Biochemist: The target is entry exclusion protein 2 from Serratia.

Its sequence is: MPARWHWVASMLAACAAKSPAEKHASHYIYQISNENDSQIRTLVHDSIKASTPLFDQFYQQGKCDRNAHLSLAEAKTKADYLSSEKFKSQLELNNIVLNKTYKIDPNQKIYTVFTKEATGAYWDGYNGL

The starting design, a 90-residue minibinder, is: MIKLYLFEQEDGRLAQRVTLPDGTVYEAPFEYRKDMTEKELRKEAFRVYAALLSKMYKDSGGDLESLIRFAEFSIFYHQLTDTTIKALLQ

Backbone model:
Amino acid sequence: MPARWHWVASMLAACAAKSPAEKHASHYIYQISNENDSQIRTLVHDSIKASTPLFDQFYQQGKCDRNAHLSLAEAKTKADYLSSEKFKSQLELNNIVLNKTYKIDPNQKIYTVFTKEATGAYWDGYNGL
Amino acid sequence: MIKLYLFEQEDGRLAQRVTLPDGTVYEAPFEYRKDMTEKELRKEAFRVYAALLSKMYKDSGGDLESLIRFAEFSIFYHQLTDTTIKALLQ
Repeated sequence: MPARWHWVASMLAACAAKSPAEKHASHYIYQISNENDSQIRTLVHDSIKASTPLFDQFYQQGKCDRNAHLSLAEAKTKADYLSSEKFKSQLELNNIVLNKTYKIDPNQKIYTVFTKEATGAYWDGYNGL
Repeated sequence: MIKLYLFEQEDGRLAQRVTLPDGTVYEAPFEYRKDMTEKELRKEAFRVYAALLSKMYKDSGGDLESLIRFAEFSIFYHQLTDTTIKALLQ
């Protein structure tokens, strides 16, 4: 008991160093923003902050599954879903910009980077990191 | 399916709209100037992503279905960013 003390300790650690969630969010945003330009790192800071809670939810789901004694096989099935053809096929890519519709070929880099970092955050939680 | 729509409001300012499969809609201003560079447009696109995602978080219960929706939105939005930028640069 109780999860409240765990949350408090996690928040204090986040103020002192990057949390697992923030590290994954940073890796995601930098990779999709063409991070080779150092000015892009400064420009994307708000997106890292906004997306950190998303990767934290994957991290917390992993911790919850660990605490529930979810088997490694079941955890792998969950983590593998984001990389599955079933999930990928559900993504439809239409963009409407100023009354013009653009049909977009899927960008494998963005999909691959997101699923890698989200499953990484899940595994960090499941493994007790 | 998720729909992303960048449109001109009555006052001439742009707004980004996302419509979720259940019909729920989120909007955020897209601060656009005709003289913006690609880098400035990308910064604005990331700012708008953050704004939309924050609005979605406020409505979520933090459950697995919400996580899947946020994953779909994030992948969808970022895959479409290049097309949005190219359309605005002409």

Where does it sit?

Structural biologist: Its two helices lie against a largely helical face of the target, and its first strand pairs with the target strand around Ile96. Every structure and every shift in binding here comes from computation, not experiment.

Biochemist: Each step alters the best design so far, the parent. What does arginine in place of Leu6 do?

Structural biologist: Predicted binding is essentially unchanged, so the parent stays. Leu6, on the first strand, touches target Val97 and forms backbone hydrogen bonds with Ile96 and Leu98. Arginine only grazes Ile96, and binder Leu4 loses its strand pairing too. New contacts from binder Phe46 may compensate.

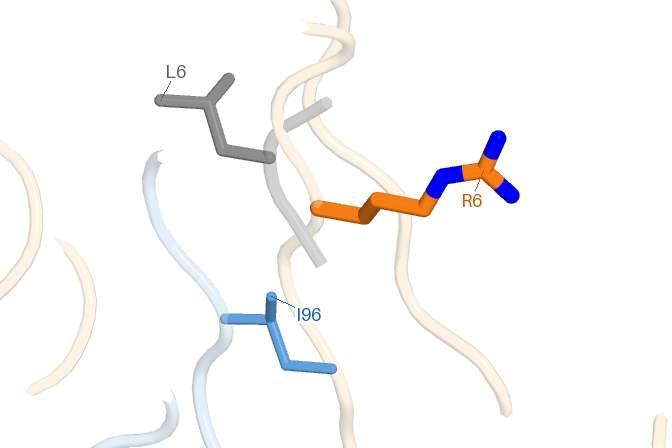
Arginine (orange) in place of Leu6 (gray) near target Ile96 (blue), with the old binder laid onto the new pose. Here and below, any dashes link polar atoms that lie close in one sampled model; a bond that most other predictions lack is treated as absent in the text.

Biochemist: And glutamate in place of Tyr5, next door?

Structural biologist: Computed binding goes up, and this becomes the parent. Both residues rest against target Ile96, so the contacts don't explain the gain.

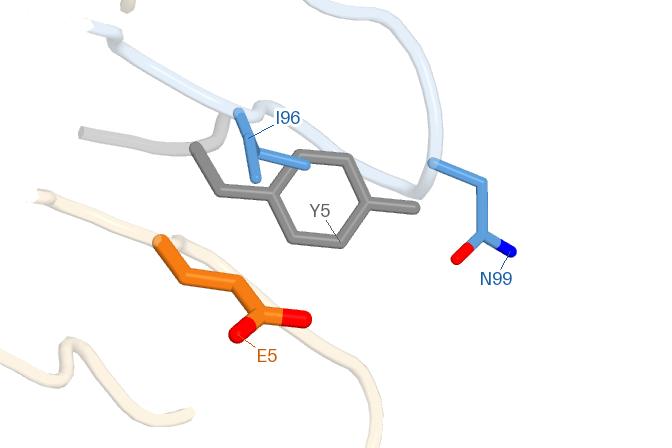
Glutamate in place of Tyr5, with target Ile96 and Asn99.

Biochemist: On the second helix, what about serine in place of Gln79?

Structural biologist: It is predicted to be harmless, but isn't kept. Glutamine touches target Ile104 and Ile110 and hydrogen-bonds to the backbone of Asp105 and Asn107. The shorter serine sits against Pro106 and Asn107 and retains the Asn107 bond, which may be enough.

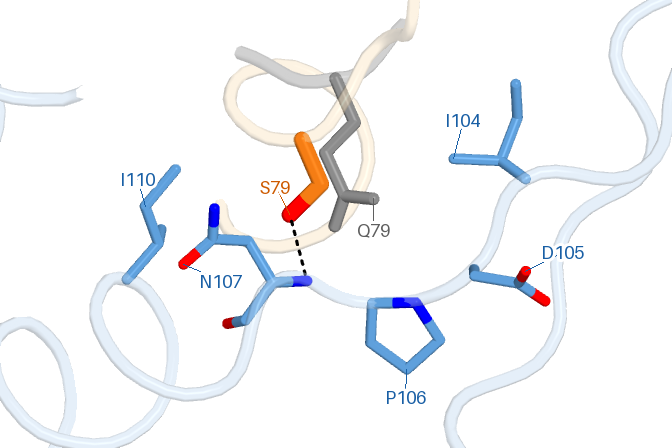
Serine in place of Gln79, with target Ile104 through Asn107 and Ile110.

Biochemist: Then isoleucine in place of Gln79?

Structural biologist: Predicted binding is reduced, so glutamine stays. Isoleucine reaches target Asn107 and Ile110, but its hydrocarbon side chain cannot hydrogen-bond. Taken with serine, that suggests this target loop prefers a polar partner for its backbone.

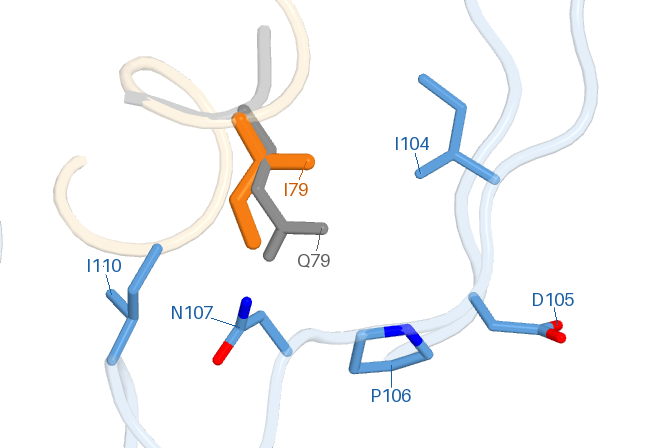
Isoleucine in place of Gln79, with target Ile104 through Asn107 and Ile110.

Biochemist: How does glutamine in place of Leu67 fare?

Structural biologist: It comes out level in the prediction, and the parent stands. Leucine, early in the second helix, touches target Phe58. Glutamine keeps that contact and hydrogen-bonds to Gln61 and the Gln57 backbone. The cost of taking an amide out of water, or contacts lost by binder Ile75 and His78, may offset those bonds.

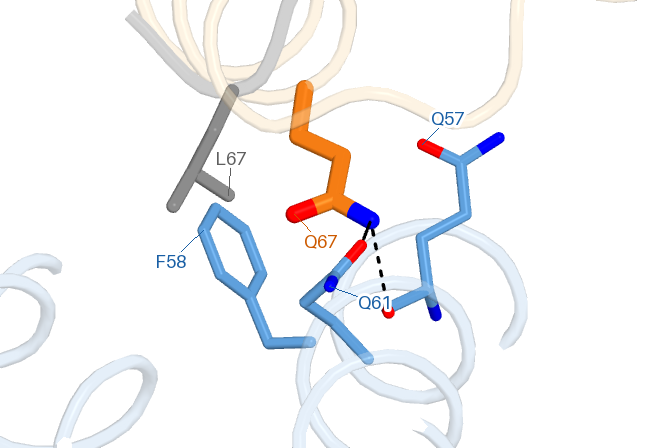
Glutamine in place of Leu67, beside target Gln57, Phe58 and Gln61.

Biochemist: What about leucine in place of Asp82?

Structural biologist: Computed binding goes down, and the swap is dropped. This second-helix aspartate only brushes target Gln39, and leucine finds no lasting partner. The contacts explain little, though a greasy side chain left uncovered could be a liability.

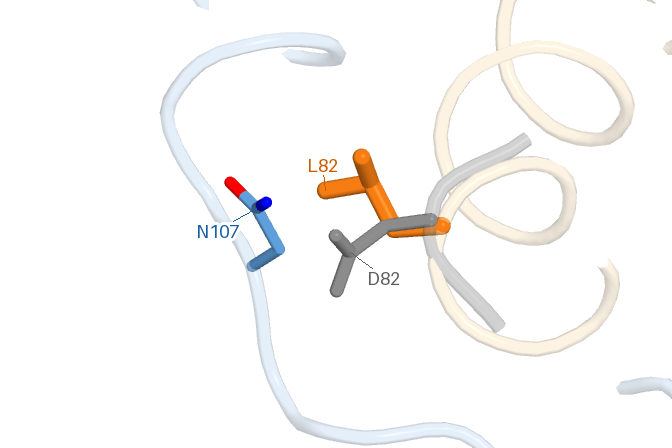
Leucine in place of Asp82 near target Asn107, with the old binder laid onto the new pose.

Biochemist: Over on the first helix, histidine in place of Arg42?

Structural biologist: Predicted binding holds steady, so arginine remains. It hydrogen-bonds to target Gln39, whereas histidine lies against Gln39 and Leu43 without that bond. Apparently that is an even trade.

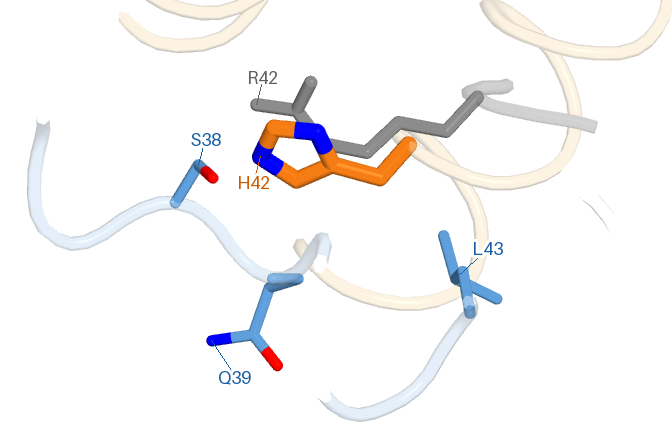
Histidine in place of Arg42, with target Ser38, Gln39 and Leu43.

Biochemist: One turn along, isoleucine in place of Phe46?

Structural biologist: That comes out far ahead in the prediction and becomes the parent. Phenylalanine spans target Leu43, Ser47 and Ala50, while isoleucine settles against Leu43 and Asp46. Binder Tyr49 now reaches target Ala50, and binder Ile2 gains a contact with target Leu91 and a backbone hydrogen bond with Glu92. A smaller hydrophobic side chain may let both helix and strand seat better.

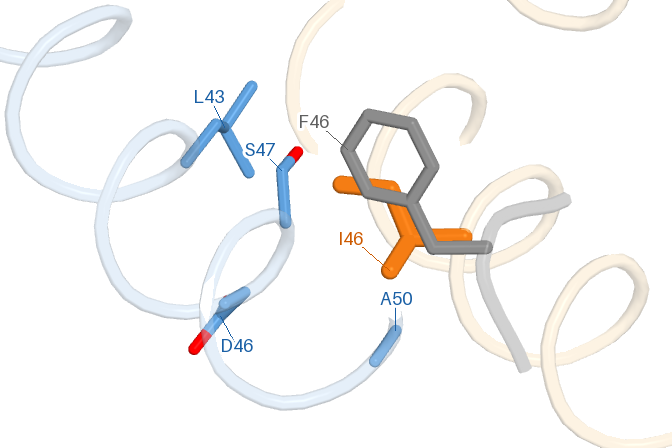
Isoleucine in place of Phe46, with target Leu43, Asp46, Ser47 and Ala50.

Biochemist: And methionine in place of Phe70?

Structural biologist: The swap is predicted to be harmful, so phenylalanine stays. Both touch target Leu54 and Gln57 from the second helix, but binder Ser74 loses target Leu54, and binder Leu80 loses target Leu93. Perhaps a flexible chain supports the helix's position less well than a rigid ring.

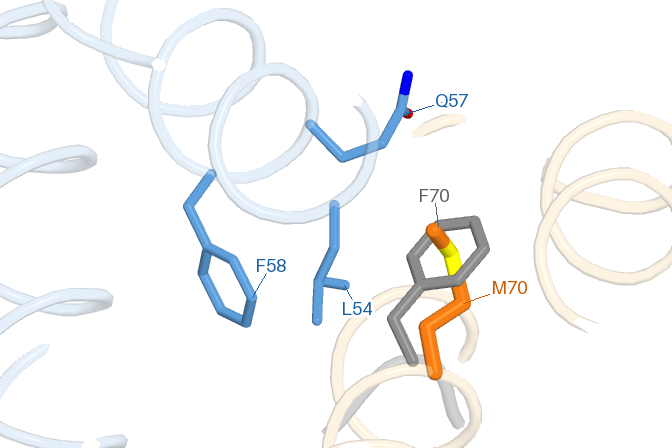
Methionine in place of Phe70, beside target Leu54, Gln57 and Phe58.

Biochemist: What does asparagine in place of Gly61 do?

Structural biologist: Computed binding hardly moves, and glycine is retained. Neither residue makes lasting contact with the target from this loop.

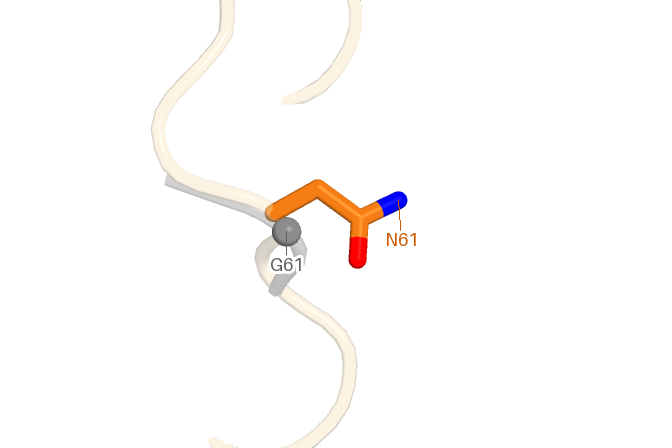
Asparagine in place of Gly61, with no target residue close enough to draw.

Biochemist: How about alanine in place of both Phe76 and Leu80?

Structural biologist: Predicted binding is improved, and both swaps carry forward. On the second helix, Phe76 touches target Leu91, Leu93, Pro106, Asn107, Ile110 and Tyr111, of which alanine keeps only Leu93. Leu80 meets target Leu93, Asn95 and Ile104, and its replacement only Asn95. Meanwhile, binder Glu72 and Ile75 gain target Leu91, and binder Ala50 meets the target's own Ala50. Less bulk may let the neighbors fit better, though neither swap can be credited alone. A residue with many contacts isn't necessarily a good fit.

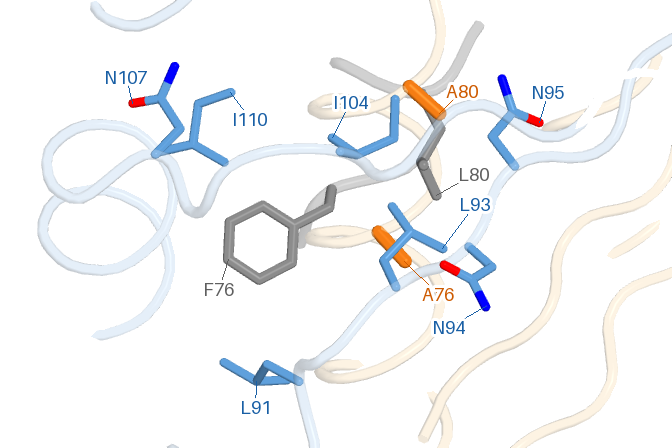
Alanines in place of Phe76 and Leu80, with target residues including Leu91, Leu93, Asn95 and Ile104.

Biochemist: On the second strand, tryptophan in place of Leu14?

Structural biologist: The prediction is a tie, so leucine stays. Either side chain touches target Leu98. Binder Leu88 gains a contact there too, but binder Leu6 loses its backbone bond to that residue, so the larger ring seems merely to redistribute contacts.

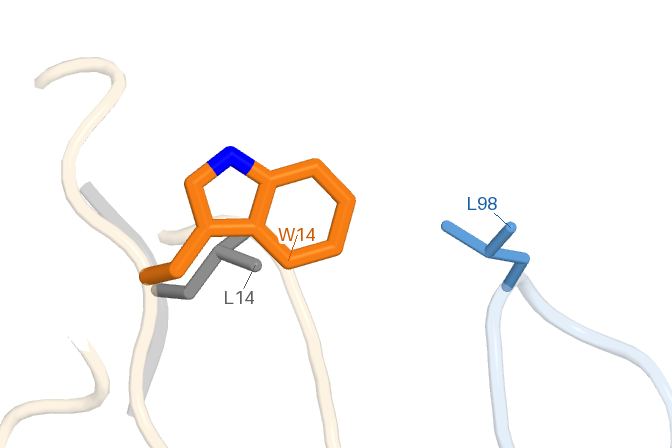
Tryptophan in place of Leu14, beside target Leu98.

Biochemist: What about tyrosine in place of Glu72, together with tryptophan in place of Ala76?

Structural biologist: The pair comes out behind in the prediction and is dropped. Tyrosine keeps glutamate's contacts with target Phe87 and Leu91, adding hydrogen bonds to Gln90 and the Phe87 backbone. Tryptophan reaches beyond target Leu93 to Leu91 and Ile104 through Pro106. However, binder His78 loses its hydrogen bond to target Tyr28, and binder Gln79 switches its bond from target Asn107 to Asp105. The rings may displace the second helix, but this step cannot separate their effects.

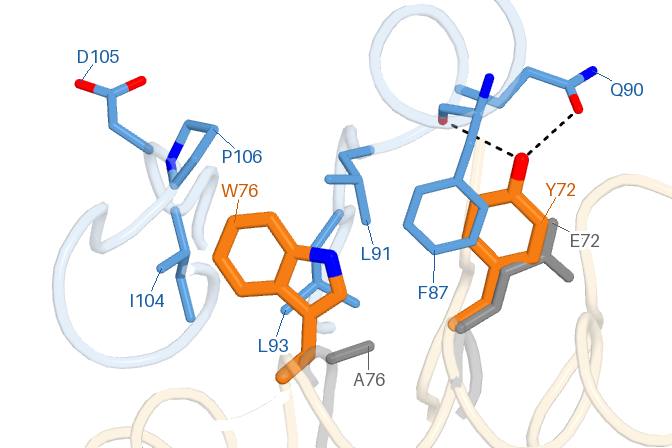
Tyrosine in place of Glu72 and tryptophan in place of Ala76, with target residues including Phe87, Gln90, Leu93 and Pro106.

Biochemist: And lysine in place of Glu8, with tyrosine in place of Thr83?

Structural biologist: Together they leave predicted binding about the same, and neither is kept. Position 8, on the first strand, only skims target Leu98 with either charge. On the second helix, threonine touches target Tyr102 and Ile104, while the larger tyrosine touches just Ile104.

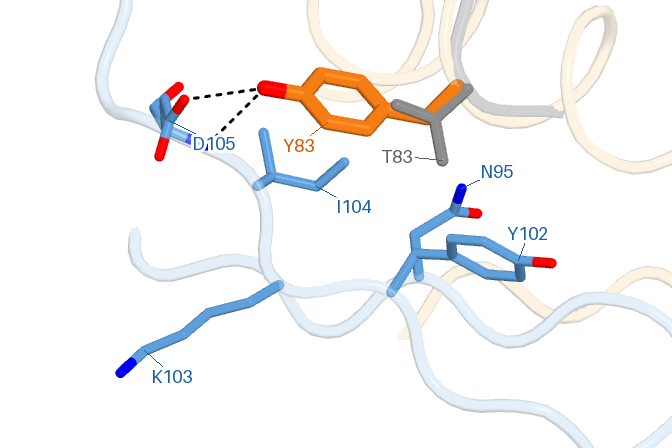
Tyrosine in place of Thr83, with target Asn95 and Tyr102 through Asp105.

Biochemist: Valine in place of Arg42, plus alanine in place of Asp63?

Structural biologist: Computed binding is level, so the parent stands. In this parent, arginine touches target Ile40, whereas valine meets Gln39 and Leu43. In the binder's loop, alanine exchanges a backbone hydrogen bond to target Gln61 for simple contact. Neither charge appears essential, at least when both go together.

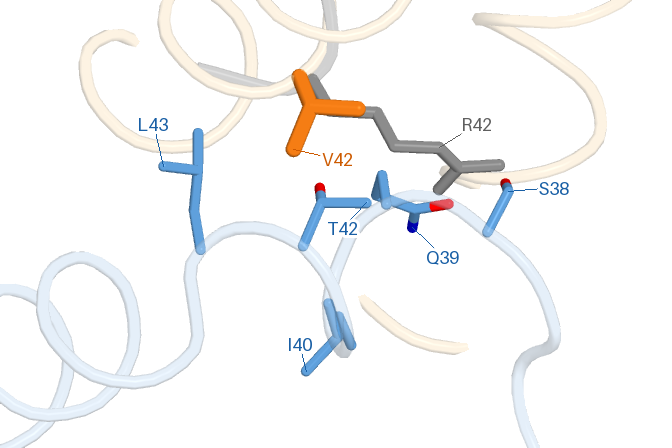
Valine in place of Arg42, with target residues including Gln39, Ile40 and Leu43.

Biochemist: What happens with leucine in place of Phe70?

Structural biologist: It is predicted to be harmless, though phenylalanine stays. Leucine keeps target Gln57 but loses Leu54. Methionine keeps both and fares worse, so touching Leu54 cannot be what decides it. Branched leucine, being less flexible than methionine, may stand in better for the ring.

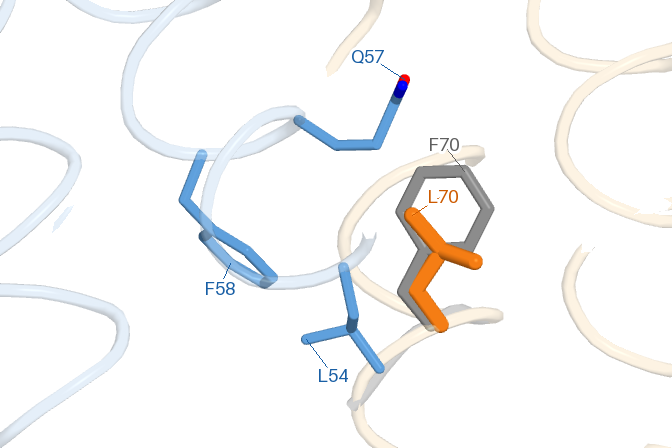
Leucine in place of Phe70, beside target Leu54, Gln57 and Phe58.

Biochemist: And threonine in place of Ser60?

Structural biologist: Predicted binding is unchanged, as is the parent. Both small hydroxyl residues only graze target Gln57 from a loop, so the extra methyl probably has little to engage.

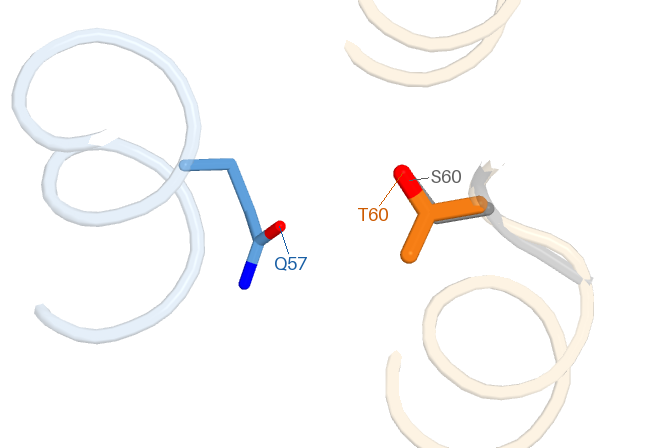
Threonine in place of Ser60, near target Gln57.

Biochemist: How about histidine in place of Lys39?

Structural biologist: It draws even in the prediction and isn't adopted. Both lean on target Leu43 from the first helix, suggesting that a ring serves about as well as lysine's hydrocarbon stem.

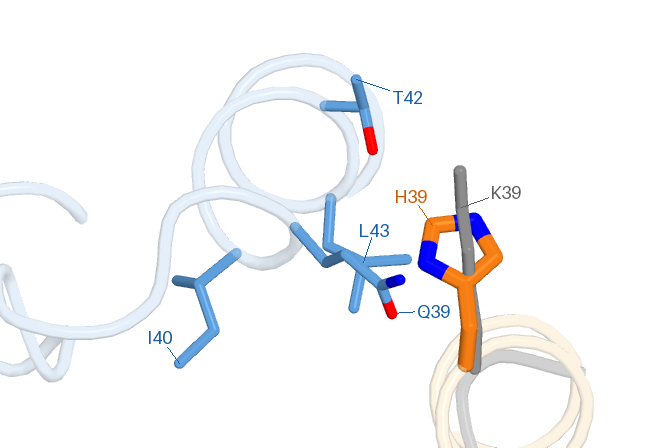
Histidine in place of Lys39, with target Gln39, Ile40, Thr42 and Leu43.

Biochemist: Which design is best overall?

Structural biologist: The one carrying Glu5, Ile46, Ala76 and Ala80. Its predicted binding is greatly improved over the start, and its interface is modelled with confidence.

Its sequence is: MIKLELFEQEDGRLAQRVTLPDGTVYEAPFEYRKDMTEKELRKEAIRVYAALLSKMYKDSGGDLESLIRFAEFSIAYHQATDTTIKALLQ

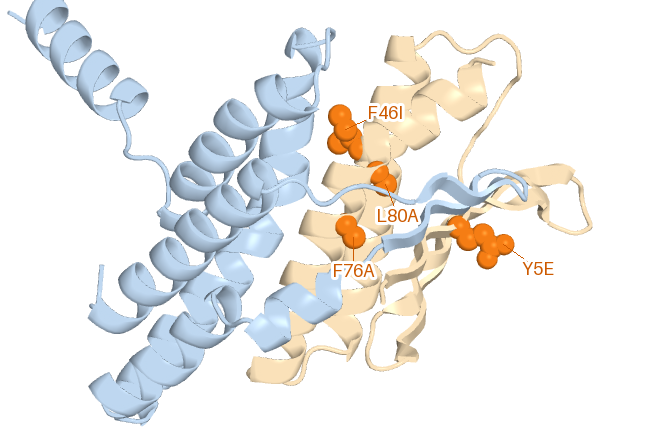
The final complex, with the target pale blue, the binder pale orange and side chains that differ from the start as orange spheres.

Biochemist: So what does this target want from a binder?

Structural biologist: The predictions favor a paired strand beside closely seated helices. Binder Ile2, Leu4 and Leu6 make backbone hydrogen bonds along target Glu92 to Leu98, with glutamate preferred over tyrosine at position 5. The binder's nonpolar Ile68, Ala71 and Ile75 cover the target patch around Phe87 and Phe114, while binder Tyr57, His78 and Thr84 hydrogen-bond to the target's Leu54 backbone, Tyr28 and Asn95, respectively. Those helix residues are never swapped, so their roles rest on the structure alone.

Among the swaps, the predictions favor compact, hydrophobic isoleucine at 46, small residues at 76 and 80 together, phenylalanine or leucine at 70, and a hydrogen-bonding side chain at 79. They argue against methionine at 70, isoleucine at 79, leucine at 82, and large rings at 72 and 76 together. Binder positions 14, 39, 42, 60, 61 and 67 tolerate the alternatives tried. Overall, side chains that let their neighbors settle appear to matter more than side chains that collect extra contacts.